# Antibody Fv variants against a bacterial histidine triad nucleotide-binding protein

Target, a bacterial histidine triad nucleotide-binding protein: MSEITVFHKILAGEIPADKVYEDERCIVIRDIQPQAPVHLLCIPKEFIRDVSSISQETDPALLGHLLFVASQVARNEGIESSGYRLIFNCGEDSGQEVPYLHLHIIGGKKLPSLG

Starting Fv, numbered sequentially along each chain: VH: QVQLVQSGAEVKKPGSSVKVSCKASGYTFSTSSISWVRQAPGQGLEYLGYILIRFDLTNYNDKFKGRVTITADKSTSTAYMELSSLRSEDTAVYYCARGVPDDENGAMAVWGQGTMVTVSS VL: DVVMTQSPLSLPVTLGQPASISCRSSQSVDPNDPDNLLYWFQQRPGQSPRRLIYKISNRDSGVPDRFSGSGSGTDFTLKISRVEAEDVGVYYCMQASLYGYTFGQGTKLEIK

Co-folded model of the target and the binder:
């Protein structure tokens, strides 16, 4: 539950990251192992473990804000018209590796079929 | 201008505790981290622990885990390191240092001036 | 668990000549692990430490380009292409890991 993750450390300045966006509620960084020409991570500044941990106490405006920011950053990265995929991984079958909610923004090439 | 200003020198007896403060200015305190590092006279640097202030999460060097407590007070922009059960081997300069959460910066980018703690009978 | 070993521990250098400091880690630094990072610090006489290099080879702002970091795996090097009088001090490598941070023993650079 209180395990420190790489995203905790990035937000606190203990791990450097390539930030492309920041506001009061989230940051967007470039993935250091990109799976596409554009591969970004949108990360809330308030801790949420994963989608399964979202509850009535989670501010839904924060979740909507992550999607809004993702759309704006996708435009700034030039993948709005060509298309992109937004992904929250949750649980072992999804391949989630970091237990800190993060939204993948992936584009800049033809993406593989879903699942 | 980003600054970390530490409390003044301390002289302590073995078995007591010391609490060193680190007051931050020039940035939003809650957005970063504070690490603590010590240096015994004529010796190298030794990591003690850090606090991720936004999350109130700490990491401690296992060598000191039973004796070191790191805290932060957001209202005064001040971090603290408390070392208990002091021994003569704990005589050192104690530094705080901050991580900087801007592009490609990372850990221990800005350092305080150091606080000498002398443990003697 | 991480042990950082620096060599040499004492480095007398003639002004204007190159200097090289080695750092060996007991735990490999994985460039694809964002939490497994290698740093270099300088401590001038009577001063607090100053960060020089982050992520193995990236110079901090204000660090002269005569300083360069390199290496991979367990072996890392800090080079000064042309030593100046202001470079006198002790140099430390540091590795981030699962257990926090571990410093090397330090290398004292002196002008001979």
């Amino acid at each position: 539950m209180s395990e420190i993750t790489v995203f905790h450390k990035i937000l606190a300045g203990e791990i450097p990251a390539d930030k492309v966006y920041e506001d009061e509620r989230c940051i967007v960084i470039r993935d250091i192992q990109p799976q596409a020409p554009v591969h970004l991570l949108c990360i809330p500044k308030e801790f949420i473990r994963d989608v399964s941990s979202i509850s009535q106490e989670t501010d839904p405006a924060l979740l909507g804000h992550l999607l809004f920011v993702a759309s704006q950053v996708a435009r700034n990265e030039g993948i709005e018209s060509s298309g992109y995929r937004l992904i929250f991984n949750c649980g072992e079958d999804s391949g989630q590796e970091v237990p800190y909610l993060h939204l993948h923004i992936i584009g800049g090439k033809k993406l593989p079929s879903l699942g | 201008q980003v600054q970390l200003v530490q409390s003044g020198a301390e002289v302590k007896k073995p078995g007591s505790s010391v609490k060193v403060s680190c007051k931050a200015s020039g940035y939003t305190f809650s957005t970063s981290s504070i690490s603590w590092v010590r240096q015994a006279p004529g010796q190298g640097l030794e990591y003690l622990g850090y606090i991720l202030i936004r999350f109130d999460l700490t990491n401690y060097n296992d060598k000191f885990k039973g004796r070191v407590t790191i805290t932060a007070d957001k209202s005064t922009s001040t971090a603290y390191m408390e070392l208990s059960s002091l021994r003569s081997e704990d005589t050192a300069v104690y530094y705080c240092a901050r991580g900087v959460p801007d592009d490609e910066n990372g850990a221990m980018a800005v350092w305080g001036q150091g606080t000498m703690v002398t443990v003697s009978s | 668990d991480v042990v950082m070993t620096q060599s040499p521990l004492s480095l007398p250098v003639t002004l204007g000549q190159p200097a090289s400091i080695s750092c060996r880690s007991s735990q490999s630094v994985d460039p694809n692990d964002p939490d497994n990072l290698l740093y270099w610090f300088q401590q001038r006489p009577g001063q607090s430490p100053r960060r020089l290099i982050y992520k193995i080879s990236n110079r901090d702002s204000g660090v002269p380009d005569r300083f360069s970091g390199s290496g991979s795996g367990t072996d890392f090097t800090l080079k000064i292409s042309r030593v100046e009088a202001e470079d006198v001090g002790v140099y430390y490598c540091m590795q981030a890991s699962l257990y926090g941070y571990t410093f090397g023993q330090g290398t004292k650079l002196e002008i001979k």

All structures are computed, and changes in binding reflect how a prediction model scores each interface, not measurements.

## Heavy L52G, light Y39F and light K55L

Together, heavy L52G, light Y39F and light K55L are predicted to destabilize the complex greatly relative to the starting design, our initial reference. Heavy L52 in CDR-H2 rests against target I4, H8, K9 and A12, whereas light Y39 only grazes target E14 and P16 and light K55 has no consistent partner. The mutant cannot be placed reliably. Losing the leucine's hydrophobic bulk is a plausible cause, but that edit is not isolated.

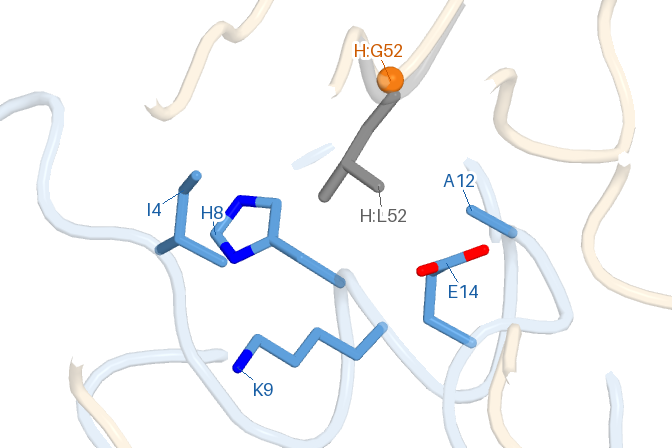
Heavy L52G overlaid on the reference pose near target I4, H8, K9 and A12, with the old side chain gray, the new orange and target residues blue. These views use one predicted model apiece and draw its polar contacts as dashes; a bond that most other predictions lack is treated as absent in the text.

## Heavy N105G

The CDR-H3 mutant heavy N105G is far inferior by the score. The asparagine merely brushes target P16, yet with glycine the model finds no convincing binding mode. So marginal a contact does not explain the drop.

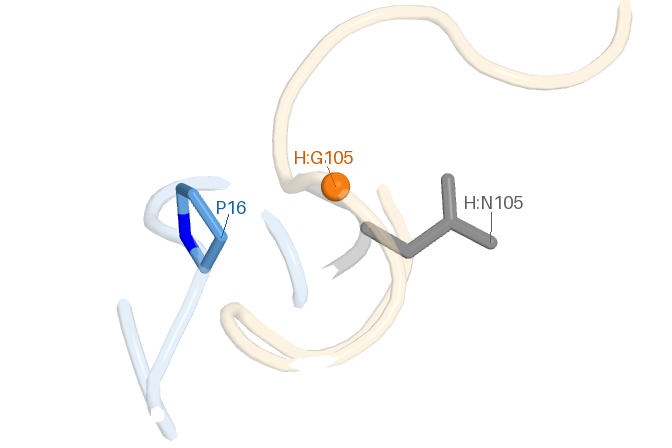
Heavy N105G overlaid on the reference pose beside target P16.

## Heavy S33E

With heavy S33E in CDR-H1, the modelled interface deteriorates sharply. The serine hydrogen-bonds to target E14 and the backbone of target A12. Glutamate gains a salt bridge to target K9 but loses those bonds and brings its negative charge close to E14. A small, neutral donor seems better suited here.

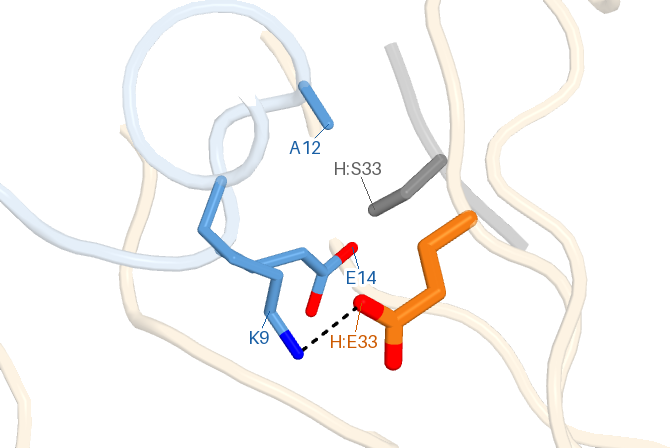
Heavy S33E with target K9, A12 and E14.

## Heavy G106A

Heavy G106A in CDR-H3 is expected to reduce affinity. Glycine skims target G13 through P16, while alanine reaches only G13 and E14. Heavy P101 also loses its packing against target G13, suggesting that the added methyl group shifts the loop.

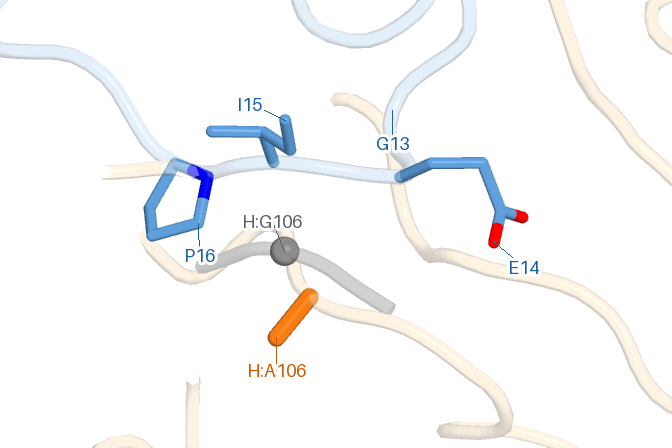
Heavy G106A with target G13, E14, I15 and P16.

## Light D35S

Light D35S in CDR-L1 is predicted to stabilize the complex, and this mutant becomes the reference. Aspartate lies against target V6, K9 and I15, forming a salt bridge with K9. Serine keeps only faint contact with V6 and I15, and light Y101 gains a hydrogen bond to target K9. The smaller, neutral residue may free that lysine to engage CDR-L3.

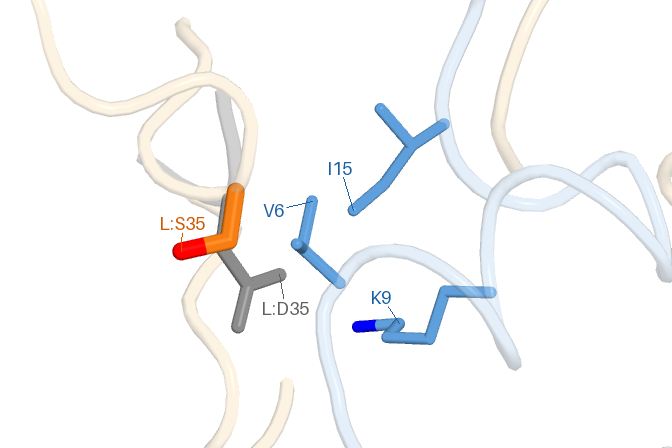
Light D35S with target V6, K9 and I15.

## Light Y99D

The modelled interface improves with light Y99D in CDR-L3, and the edit is carried forward. Neither residue contacts the target consistently. Elsewhere, heavy L57 gains contact with target E3, and heavy S33 loses its backbone-to-backbone bond with target A12. These shifts offer no clear explanation.

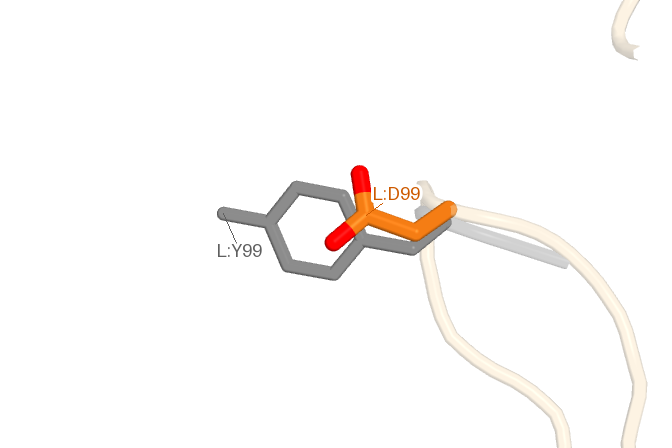
Light Y99D, with no target residue near enough to draw.

## Heavy P101L, N105G and A107P

Combining heavy P101L, N105G and A107P in CDR-H3 is expected to reduce affinity severely. Heavy P101 sits against target A12 and G13, with a backbone hydrogen bond to target K19; leucine meets target I10 and L11 instead. Heavy A107 pairs its backbone with that of target E14, whereas proline, which has no amide hydrogen, only packs there. Heavy position 105 stays near target P16. The lost backbone bonds may matter, though no single edit can be blamed.

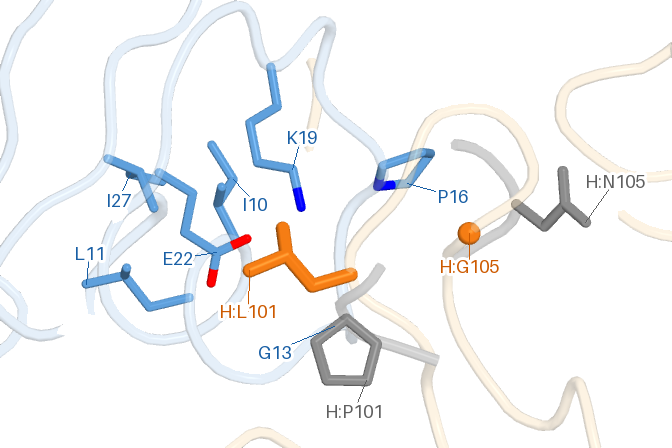
Heavy P101L and N105G with target I10, L11, G13, P16 and K19.

## Heavy Y50E, F55V and E104L

The mutant carrying heavy Y50E, F55V and E104L is far inferior by the score. In CDR-H2, heavy Y50 covers target I4 and K9, and heavy F55 nestles among target H8, L11, F47 and Y100. Heavy E104 in CDR-H3 only skirts target P16 through D18. No dependable pose emerges for the mutant, perhaps because both aromatic rings are gone.

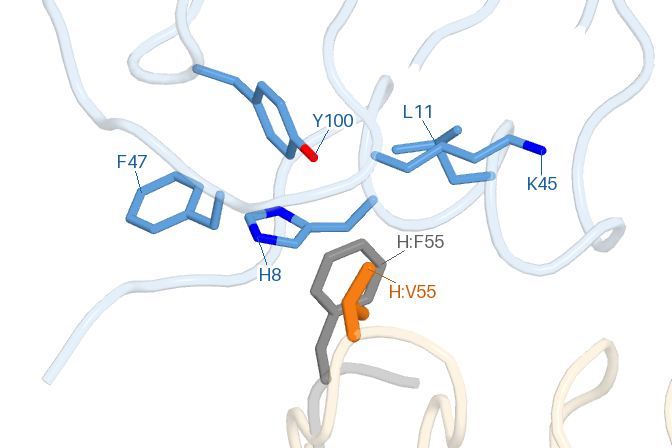
Heavy F55V with target H8, L11, K45, F47 and Y100.

## Heavy N105G on the updated reference

With light D35S and Y99D in place, heavy N105G leaves predicted affinity about unchanged and is not adopted here. Both residues lightly touch target P16. The contrast with the starting background shows that an edit's effect can depend on the rest of the Fv.

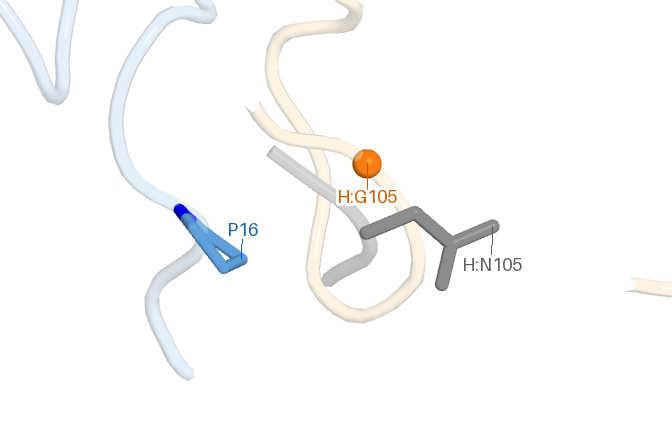
Heavy N105G beside target P16.

## Heavy L57N

Heavy L57N in CDR-H2 is predicted to destabilize the complex. Leucine contacts target E3, I4 and H8, while asparagine meets target M1 and I4. A polar amide is probably a poorer cover for the isoleucine and the histidine ring.

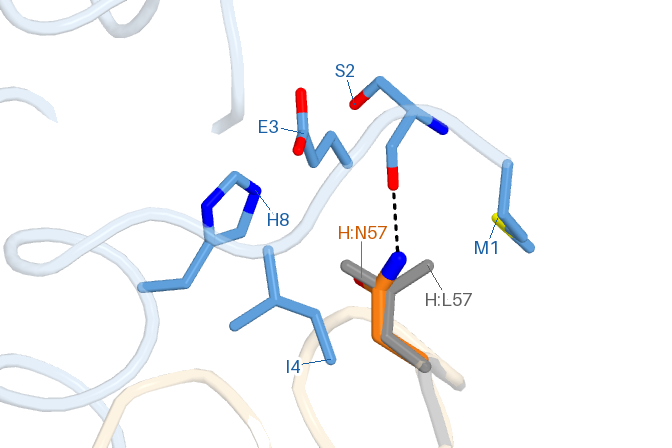
Heavy L57N with target M1, E3, I4 and H8.

## Heavy Y50W

The modelled interface deteriorates with heavy Y50W. Either ring lies against target I4 and K9. Light L98 gains contacts with those residues, but heavy S33 loses a hydrogen bond to target A12 and heavy P101 loses its packing there. The bulkier indole may nudge the target out of position.

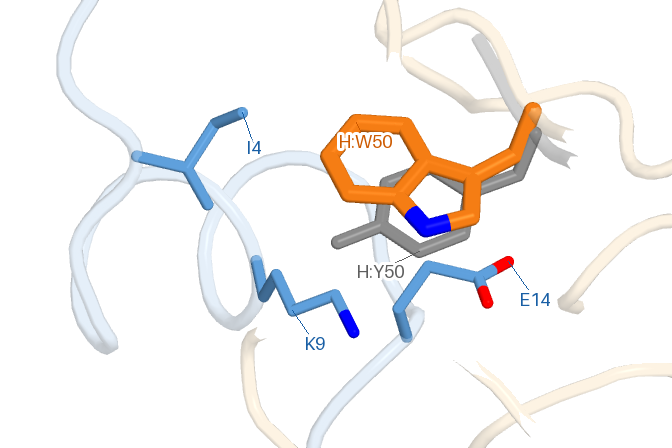
Heavy Y50W with target I4, K9 and E14.

## Heavy D102Y, heavy G106P and light L98H

Heavy D102Y, heavy G106P and light L98H are jointly expected to reduce affinity. In CDR-H3, tyrosine removes a like-charge pairing with target E22 and contacts target L11, K19, E22 and I27, while proline presses against target G13 through P16. In CDR-L3, however, histidine gives up the leucine's packing with target T5 and K9. Heavy Y50 and L52 also lose their packing against K9, and these losses may outweigh the gains.

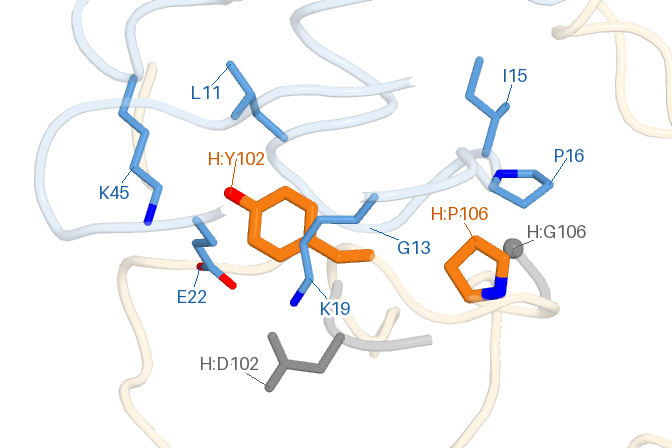
Heavy D102Y and G106P with target L11, G13, I15, P16, K19 and E22.

## Heavy D103K, heavy N105G and light S97T

The mutant with heavy D103K, heavy N105G and light S97T is superior by the score and becomes the reference. Heavy D103 in CDR-H3 has no persistent partner, whereas lysine lies against target D18 and forms a backbone-to-backbone bond with target A17. Heavy G105 still grazes target P16, and light T97 in CDR-L3 keeps the backbone hydrogen bond to target K9. A positive charge beside D18 plausibly helps, but the lysine is not tested alone.

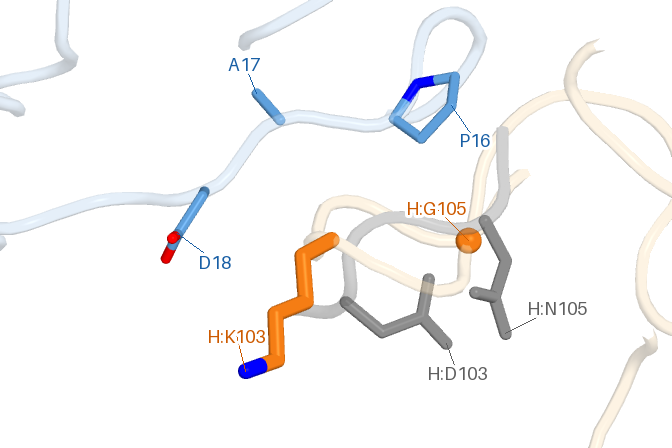
Heavy D103K and N105G with target P16, A17 and D18.

## Light Y54M

The framework edit light Y54M is roughly neutral by the score and is not kept. Methionine settles against target P16, which tyrosine only brushes, without an evident benefit.

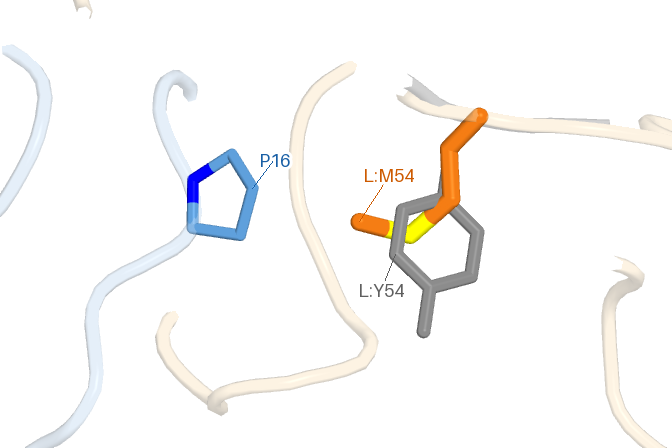
Light Y54M beside target P16.

## Final design

The best design overall carries heavy D103K and N105G with light D35S, S97T and Y99D. It is far superior to the start by the score, and its interface is confidently predicted.

Final Fv: VH: QVQLVQSGAEVKKPGSSVKVSCKASGYTFSTSSISWVRQAPGQGLEYLGYILIRFDLTNYNDKFKGRVTITADKSTSTAYMELSSLRSEDTAVYYCARGVPDKEGGAMAVWGQGTMVTVSS VL: DVVMTQSPLSLPVTLGQPASISCRSSQSVDPNDPSNLLYWFQQRPGQSPRRLIYKISNRDSGVPDRFSGSGSGTDFTLKISRVEAEDVGVYYCMQATLDGYTFGQGTKLEIK

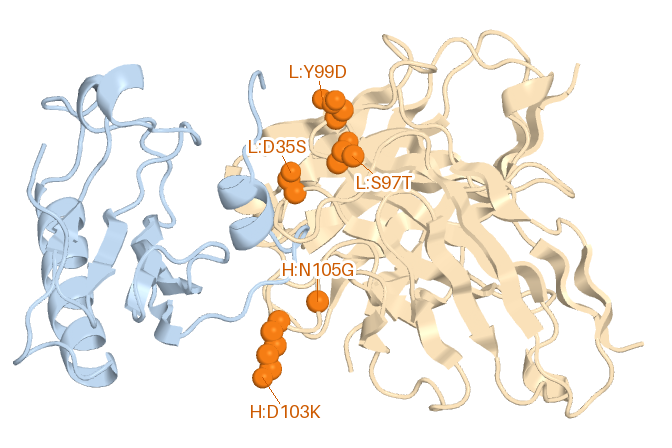
The final complex, with the target pale blue, the binder pale orange and side chains that differ from the start as orange spheres.

## What the predictions favor

The predictions favor a hydrophobic CDR-H2: heavy Y50, L52 and L57 around target I4 and the adjoining helix, and an aromatic heavy F55 among target H8, L11, F47 and Y100. Target E14 suits neutral donors, namely heavy S33 and light Y101. Target K9 is held by hydrogen bonds from light T97 and Y101, with serine preferred over a salt-bridging aspartate at light 35.

Along the target loop from G13 to K19, the favored CDR-H3 makes backbone hydrogen bonds through heavy V100, P101 and K103 and keeps glycine at heavy 106. Support for heavy L52, F55, P101 and K103 and light T97 rests on contacts and combined edits, while the preference for light D99 remains unexplained.

The predictions argue against an acid at heavy 33, a polar amide at heavy 57, a larger ring at heavy 50, and combinations that strip hydrophobic side chains from CDR-H2 or backbone bonds from CDR-H3.